Engineer: The target is a bacterial DUF4280 domain-containing protein, with this sequence: MADAVVAMAQLQCTCGDAPTPLWVTSQMTVKIGNQYAATVMDHAPMANIKPFGTCKTLTASASGVPTPCVPATTSPWSPGSTSVVKIGNFNALLSTDKLACSVGGMISITQAGQSGTVDT

The starting minibinder is: SPSPAEMAAYYEAAARIYEALLARLPDIDYSKQDPKKYGNTAEGRRATFRRLFERNRDFFRRLRDEQ

Predicted complex (target, then binder):
Amino acid sequence: MADAVVAMAQLQCTCGDAPTPLWVTSQMTVKIGNQYAATVMDHAPMANIKPFGTCKTLTASASGVPTPCVPATTSPWSPGSTSVVKIGNFNALLSTDKLACSVGGMISITQAGQSGTVDT
Amino acid sequence: SPSPAEMAAYYEAAARIYEALLARLPDIDYSKQDPKKYGNTAEGRRATFRRLFERNRDFFRRLRDEQ
């Protein structure tokens, strides 16, 4: 099952060496567990998608000199399931969605930022 | 959250990283890059990376200018 994703979700890139949290700017109305719900539009470099430490691809392109990740996330998140949930005019971001970096990395959501259902 | 000026500075720095990669392109050994993703020859892979770095440099310059 795909989980809804919120601000401070943990992200990872296949070319990075450190995870980074997701920053939400696409909407500031809907919260889940006291965090803003993310949408597929939360993909802007530096504003939503922070560097993943050192990038293996860019490092190789710099003759092995460690080169920081510069997220080249030019397109919105792509669906990873058949589920569709709307927040206003945008699709909610789901934990199975993927984000491509143009240097060849694939960004995934490793922690949705909110726990599953909690029974008392 | 960052101001527009701080965001412009971030995007300028990103563009400069790609400019530095473009300046180093003639000296980089692309024989290790995945041929399925980037082309069958090292020269083809270099051309692919040149186009990618130029596109990304220009993308970040546009983001900088939009702040």

Analyst: All the structures and binding effects discussed here are predicted, not measured.

Engineer: In the binder's second helix, F60 rests against target P45, V70 and A72. Is the F60L variant predicted to bind more tightly or more loosely than the starting design?

Analyst: More loosely, so F60 stays. The variant cannot be placed on the target with confidence. Leucine is still hydrophobic, but probably too small to cover the patch that the ring spans.

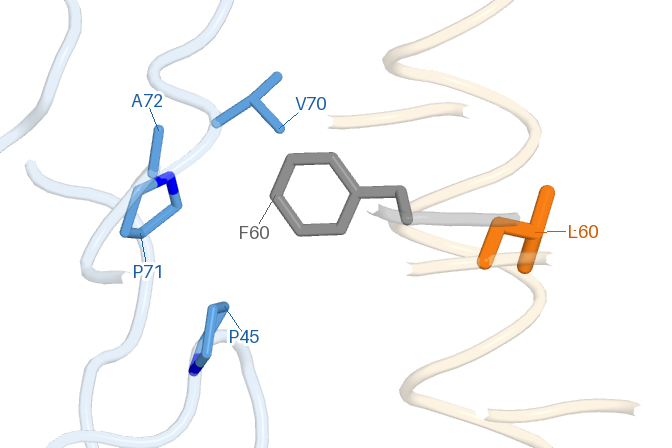
F60L is overlaid on the earlier pose, with the old side chain gray, the new one orange, and target P45, V70, P71 and A72 blue. Only one of the repeated predictions is pictured each time, with dashes for its possible hydrogen bonds; a bond that most other predictions lack is treated as absent in the text.

Engineer: In the binder's first helix, I17 touches target V70, and Y18 touches target V70 and V103. What is the expected outcome of I17V with Y18S?

Analyst: Binding is likely impaired, and the starting design stands. No reliable bound arrangement emerges. Both substitutions shrink side chains around target V70, which may leave it poorly covered, though their effects cannot be separated.

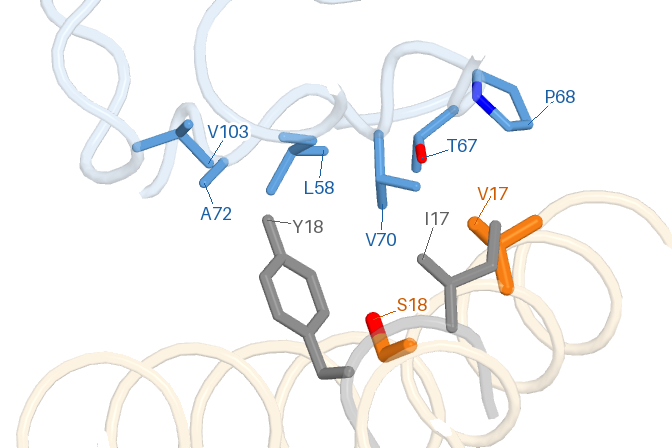
I17V and Y18S are shown near target L58, P68, V70 and V103.

Engineer: In the binder's loop, Q33 grazes target A60 and K37 has no lasting partner, while L52 in the second helix meets target S102 and V103. Does predicted binding get worse or better with Q33F, K37Q and L52M?

Analyst: Better, most likely, making this the best design so far. Binder F33 lies against target A60, Q37 hydrogen-bonds to the backbone of target G104, and M52 keeps the leucine's partners. Elsewhere, binder Y18 gains a hydrogen bond to the target's V70 backbone and R24 meets target A62, while F53 leaves target S61. A firmer hold by the loop could explain the gain, but no single substitution can take the credit.

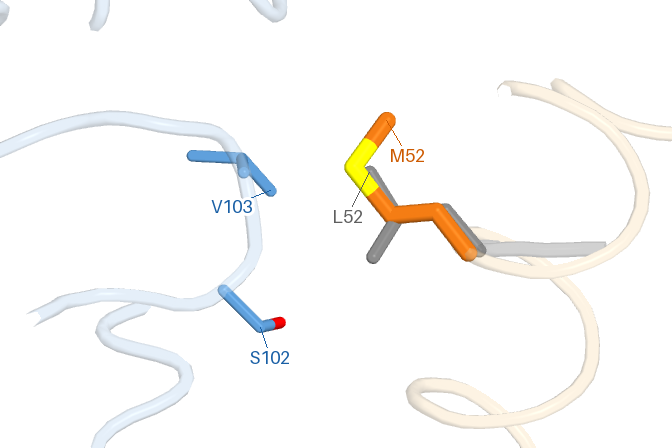
L52M is shown beside target S102 and V103.

Engineer: On that new design, take A23E, R46K and L63K. Binder A23 and R46, in the first and second helices, make no consistent target contact, and L63 in the second leans on target P45. Is binding expected to be tighter or looser?

Analyst: Looser, by prediction, so none is kept. None of the new side chains holds onto the target, the binder shifts, and its R24 loses both packing and a backbone hydrogen bond at target A62. A charged lysine is plausibly a poor replacement for leucine against proline's nonpolar ring, although the other substitutions may contribute.

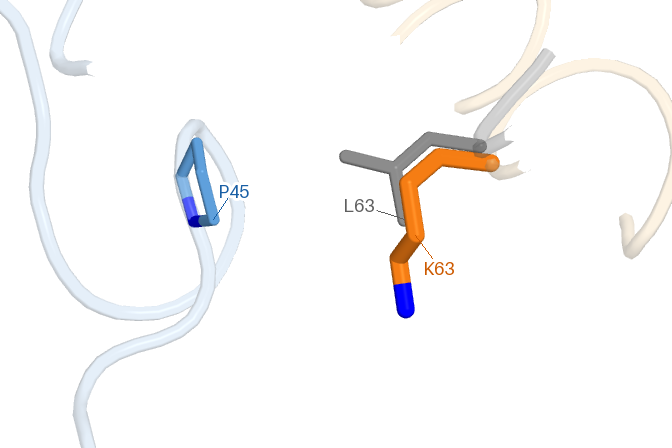
L63K is shown with target P45.

Engineer: Binder Y18 now contacts target L58, V70 and V103 and bonds to the V70 backbone. In the second helix, M52 touches target S102 and V103, and N56 hydrogen-bonds to that serine. What is expected of Y18H, M52L and N56D?

Analyst: Binding is likely to be severely impaired, and the best design so far stands. No credible complex appears. Histidine offers a smaller, more polar ring, and aspartate replaces a hydrogen-bond donor with a negative charge. Either could suit this largely nonpolar site badly, while M52L only restores the starting residue.

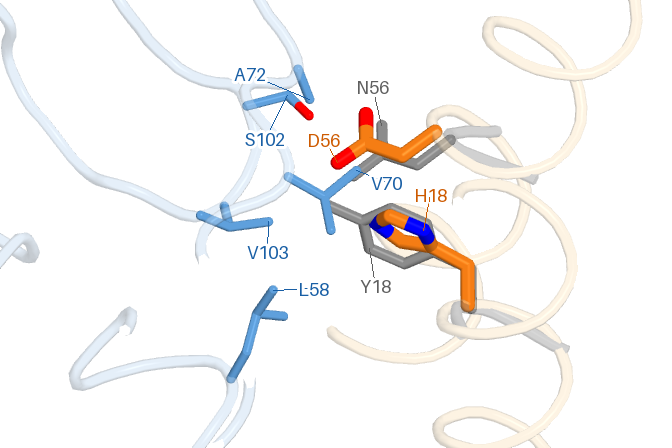
Y18H and N56D are overlaid on the earlier pose near target L58, V70, S102 and V103.

Engineer: Binder Y10, in the first helix, lies against target M46, and I28, in the loop, against target S61. Do Y10F and I28T make predicted binding worse or better?

Analyst: Most likely better, and both are carried forward. Binder F10 stays on target M46, while T28 keeps the contact with target S61 and adds a hydrogen bond to its backbone. Binder F49 and F53 also pick up target T57 and S61, respectively. Threonine's hydroxyl may help anchor the loop, and phenylalanine may suit the nonpolar methionine, but neither is tested alone.

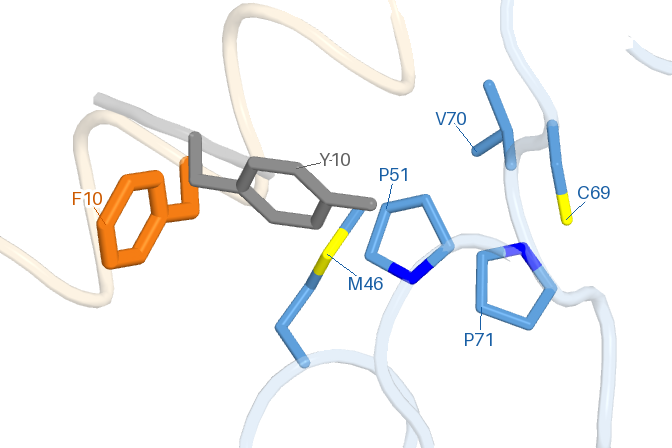
Y10F is shown among target M46, P51, V70 and P71.

Engineer: Binder Y18 still sits against target V70 and V103, with its hydrogen bond to the V70 backbone. Should Y18F alone bind more tightly or more loosely than the best design so far?

Analyst: More tightly, the prediction says, so it becomes the best design so far. The ring keeps both valines and gives up the hydrogen bond. Binder P2 gains contact with target M46 and A14 with target V70, while I17 loses target V70 and F53 loses target S61. The hydrophobic ring seems to be what matters, consistent with the serine and histidine variants. The hydroxyl's bond may not repay the cost of removing it from water.

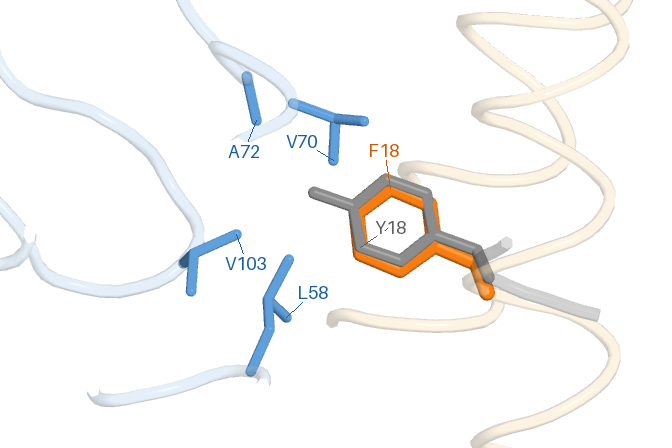
Y18F is shown with target L58, V70, A72 and V103.

Engineer: Binder N56 hydrogen-bonds to target S102. What is the expected result of N56Q?

Analyst: Binding is likely impaired, so asparagine stays. Glutamine touches target A72 and S102 without forming the hydrogen bond, and binder I17 regains target V70. The extra methylene probably carries the amide out of bonding position.

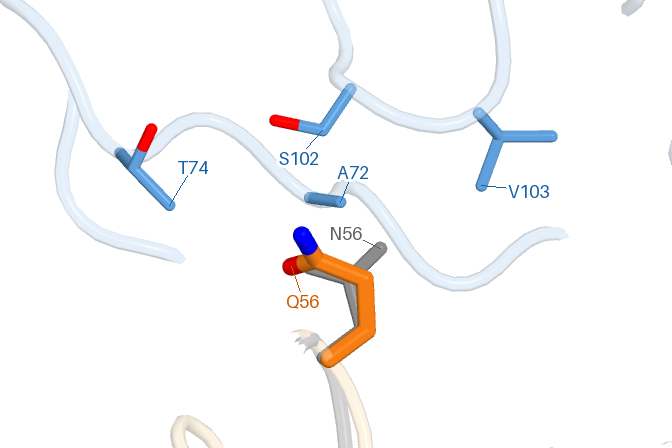
N56Q is shown near target A72, T74, S102 and V103.

Engineer: Near the binder's N-terminus, P2 rests on target M46. In the second helix, F53 only brushes target L58 and S61, and N56 bonds to target S102. Is predicted binding worse or better with P2L, F53K and N56T?

Analyst: Much worse, most likely, and the variant is set aside. With no dependable placement, the reason is uncertain. Threonine may be too short to reproduce asparagine's bond, and lysine puts a charge where an aromatic ring may support the binder's own packing.

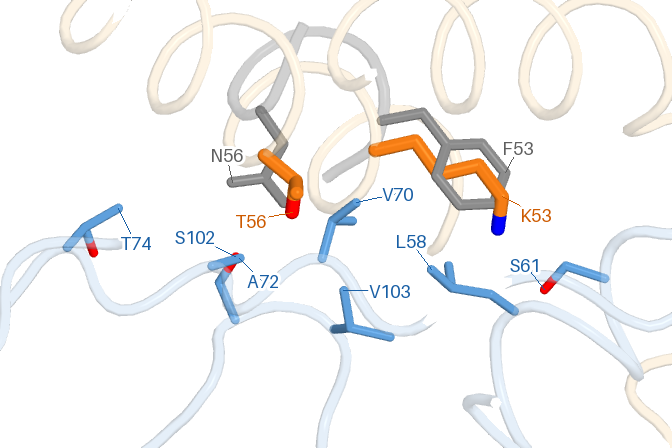
N56T and F53K are overlaid on the earlier pose near target L58, S61, S102 and V103.

Engineer: What about P2A alone, replacing the binder proline that touches target M46? Tighter or looser?

Analyst: Neither; it is predicted to bind about as well, and P2 is retained. Alanine makes no lasting target contact, binder F10 loses target P51, and I17 picks up target V70. The proline's contact therefore appears dispensable.

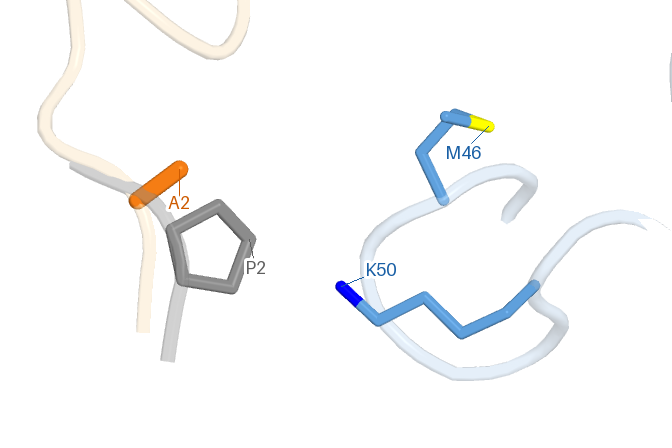
P2A is shown beside target M46 and K50.

Engineer: In the binder's first helix, Y11 lies against target P45 and M46 and hydrogen-bonds to the P45 backbone. Binder T28 touches and bonds to target S61, and F53 skims target L58 and S61. What is expected of Y11I, T28Y and F53T?

Analyst: Binding is likely to be greatly impaired, so none is adopted. The binder finds no convincing position. Isoleucine cannot make tyrosine's side-chain hydrogen bond, tyrosine may be too bulky at position 28, and position 53 loses its ring. Any of these could be responsible.

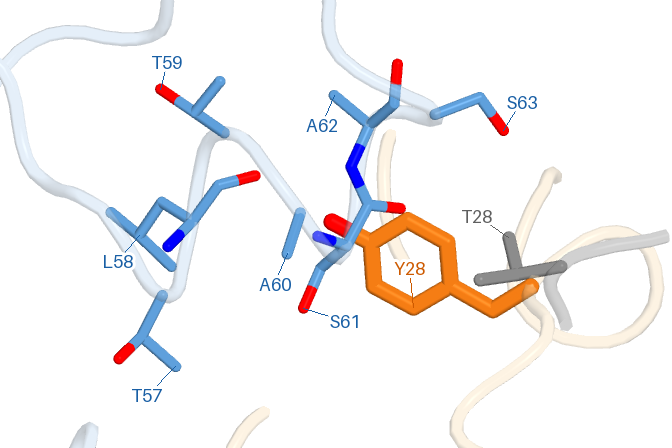
T28Y is overlaid on the earlier pose beside target residues T57 through S63.

Engineer: Binder M7, in the first helix, contacts target A47, and Y38, in the loop, hydrogen-bonds to the backbone of target V103. Does predicted binding get worse or better with M7I and Y38Q?

Analyst: Worse, most likely, leaving the best design so far unchanged. Binder I7 just grazes target M46, and Q38 has no regular target partner. Binder P2 and Y11 also lose target M46, and T28 loses its packing against target S61. Glutamine may lack the reach for tyrosine's bond, and branched isoleucine may disturb its neighbors in the helix.

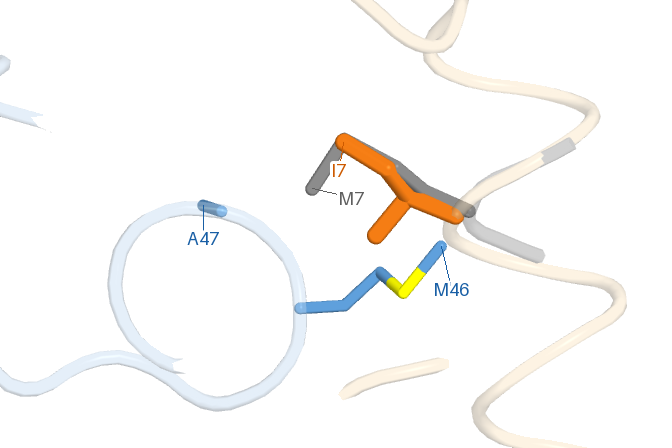
M7I is shown with target M46 and A47.

Engineer: In the binder's first helix, R24 lies along target A62 and hydrogen-bonds to its backbone and to target S63. Should R24H bind more tightly or more loosely?

Analyst: Neither; predicted binding is about the same, and R24 stays. Histidine keeps the packing at target A62 and the bond to S63, but loses the backbone bond. Binder I17 and F53 regain target V70 and S61, respectively. Either the lost bond is worth little or these contacts offset it.

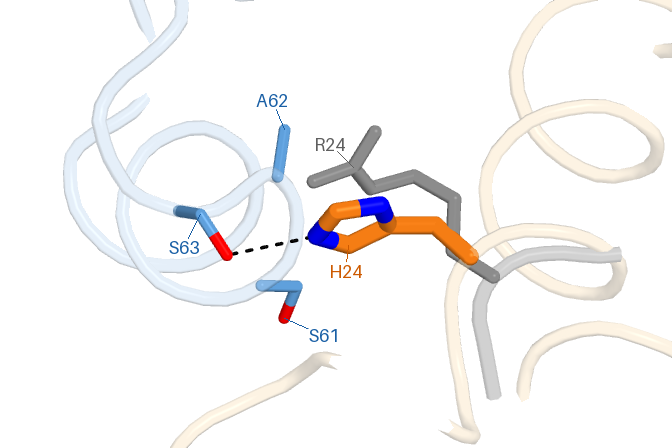
R24H is shown near target S61, A62 and S63.

Engineer: Back at binder M7, which touches target A47, what is the expected outcome of M7S alone?

Analyst: Binding is likely comparable, and the design keeps M7. Serine makes only a glancing contact with target M46, so the long side chain seems unnecessary. That points toward Y38Q as the trouble in the earlier pair, though it does not clear isoleucine.

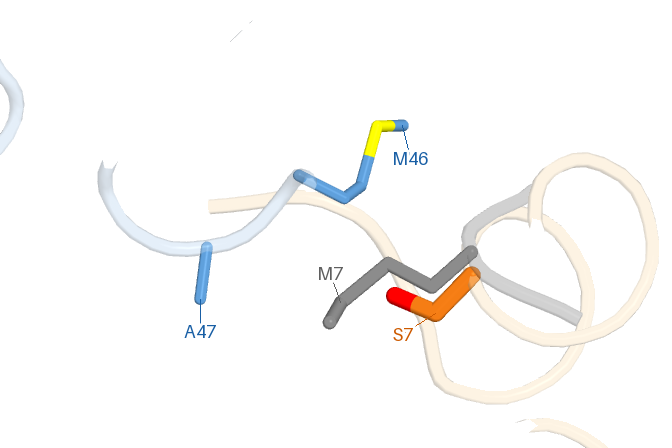
M7S is shown with target M46 and A47.

Engineer: Binder Y11 covers target P45 and M46 and bonds to the P45 backbone, N56 bonds to target S102, and F59 in the second helix meets target P45 and T74. Do Y11L, N56T and F59I make predicted binding worse or better?

Analyst: Far worse, most likely, so none is kept. No trustworthy complex emerges. Removing aromatic rings around target P45 while changing the partner of target S102 probably undermines both packing and hydrogen bonding, in unknown shares.

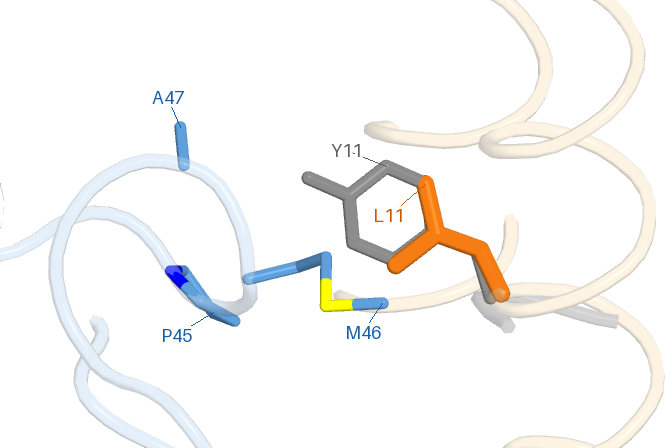
Y11L is overlaid on the earlier pose near target P45, M46 and A47.

Engineer: Binder R24 touches target A62 and bonds to it and S63, T28 touches and bonds to target S61, and Q37 bonds to the target's G104 backbone. Is binding expected to be tighter or looser with R24N, T28Y and Q37Y?

Analyst: Much looser, by prediction, and the best design so far stands. The variant has no reliable placement, so contacts cannot settle the cause. Shortening one hydrogen-bonding side chain and enlarging the others may spoil the fit to the target's backbone.

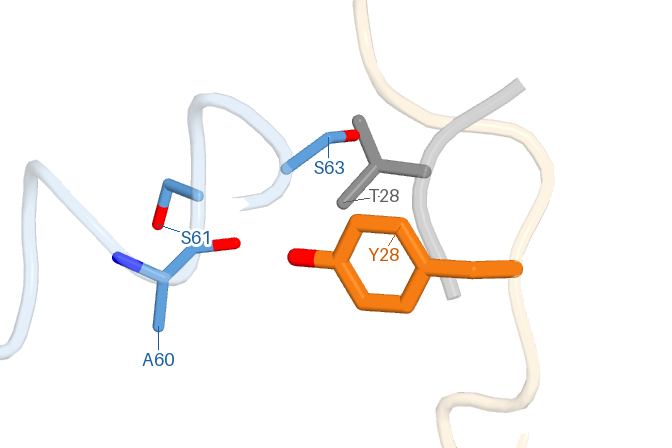
T28Y is overlaid on the earlier pose beside target A60, S61 and S63.

Engineer: Which design is best overall?

Analyst: The one carrying Y10F, Y18F, I28T, Q33F, K37Q and L52M. It is predicted to bind far better than the start, with a confidently modelled interface. Its sequence is: SPSPAEMAAFYEAAARIFEALLARLPDTDYSKFDPKQYGNTAEGRRATFRRMFERNRDFFRRLRDEQ

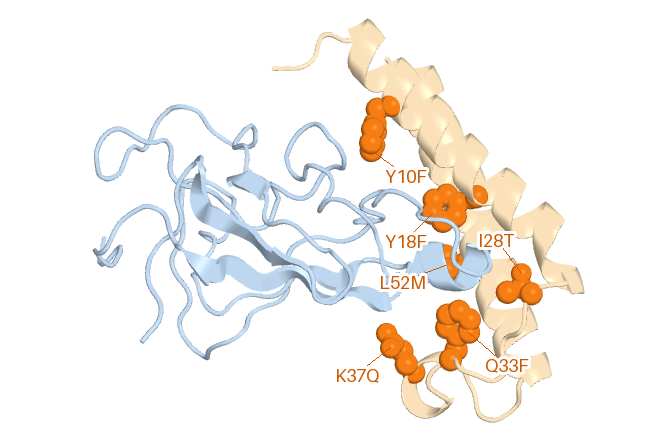
The whole final complex shows the target in pale blue and the binder in pale orange, with side chains that differ from the start as orange spheres.

Engineer: What does this target want from a binder?

Analyst: The predictions favor a hydrophobic, largely aromatic face. Binder F10, Y11, F59, F60 and L63 cover the region around target P45 and M46, and F18 covers target V70 and V103. Single substitutions support phenylalanine over tyrosine at 18 and over leucine at 60.

They also favor hydrogen-bonding side chains of suitable length, most clearly binder N56 for target S102. Binder T28, Q37 and Y38 bond to the target backbone at S61, G104 and V103, respectively, while F33 and M52 cover target A60 and V103, although the evidence for these comes from combined substitutions.

The binder tolerates P2A, M7S and R24H without predicted gain. The predictions argue against shrinking the interface rings or replacing N56 and, less certainly, against lysine at 53 or 63 and a bulky tyrosine at 28.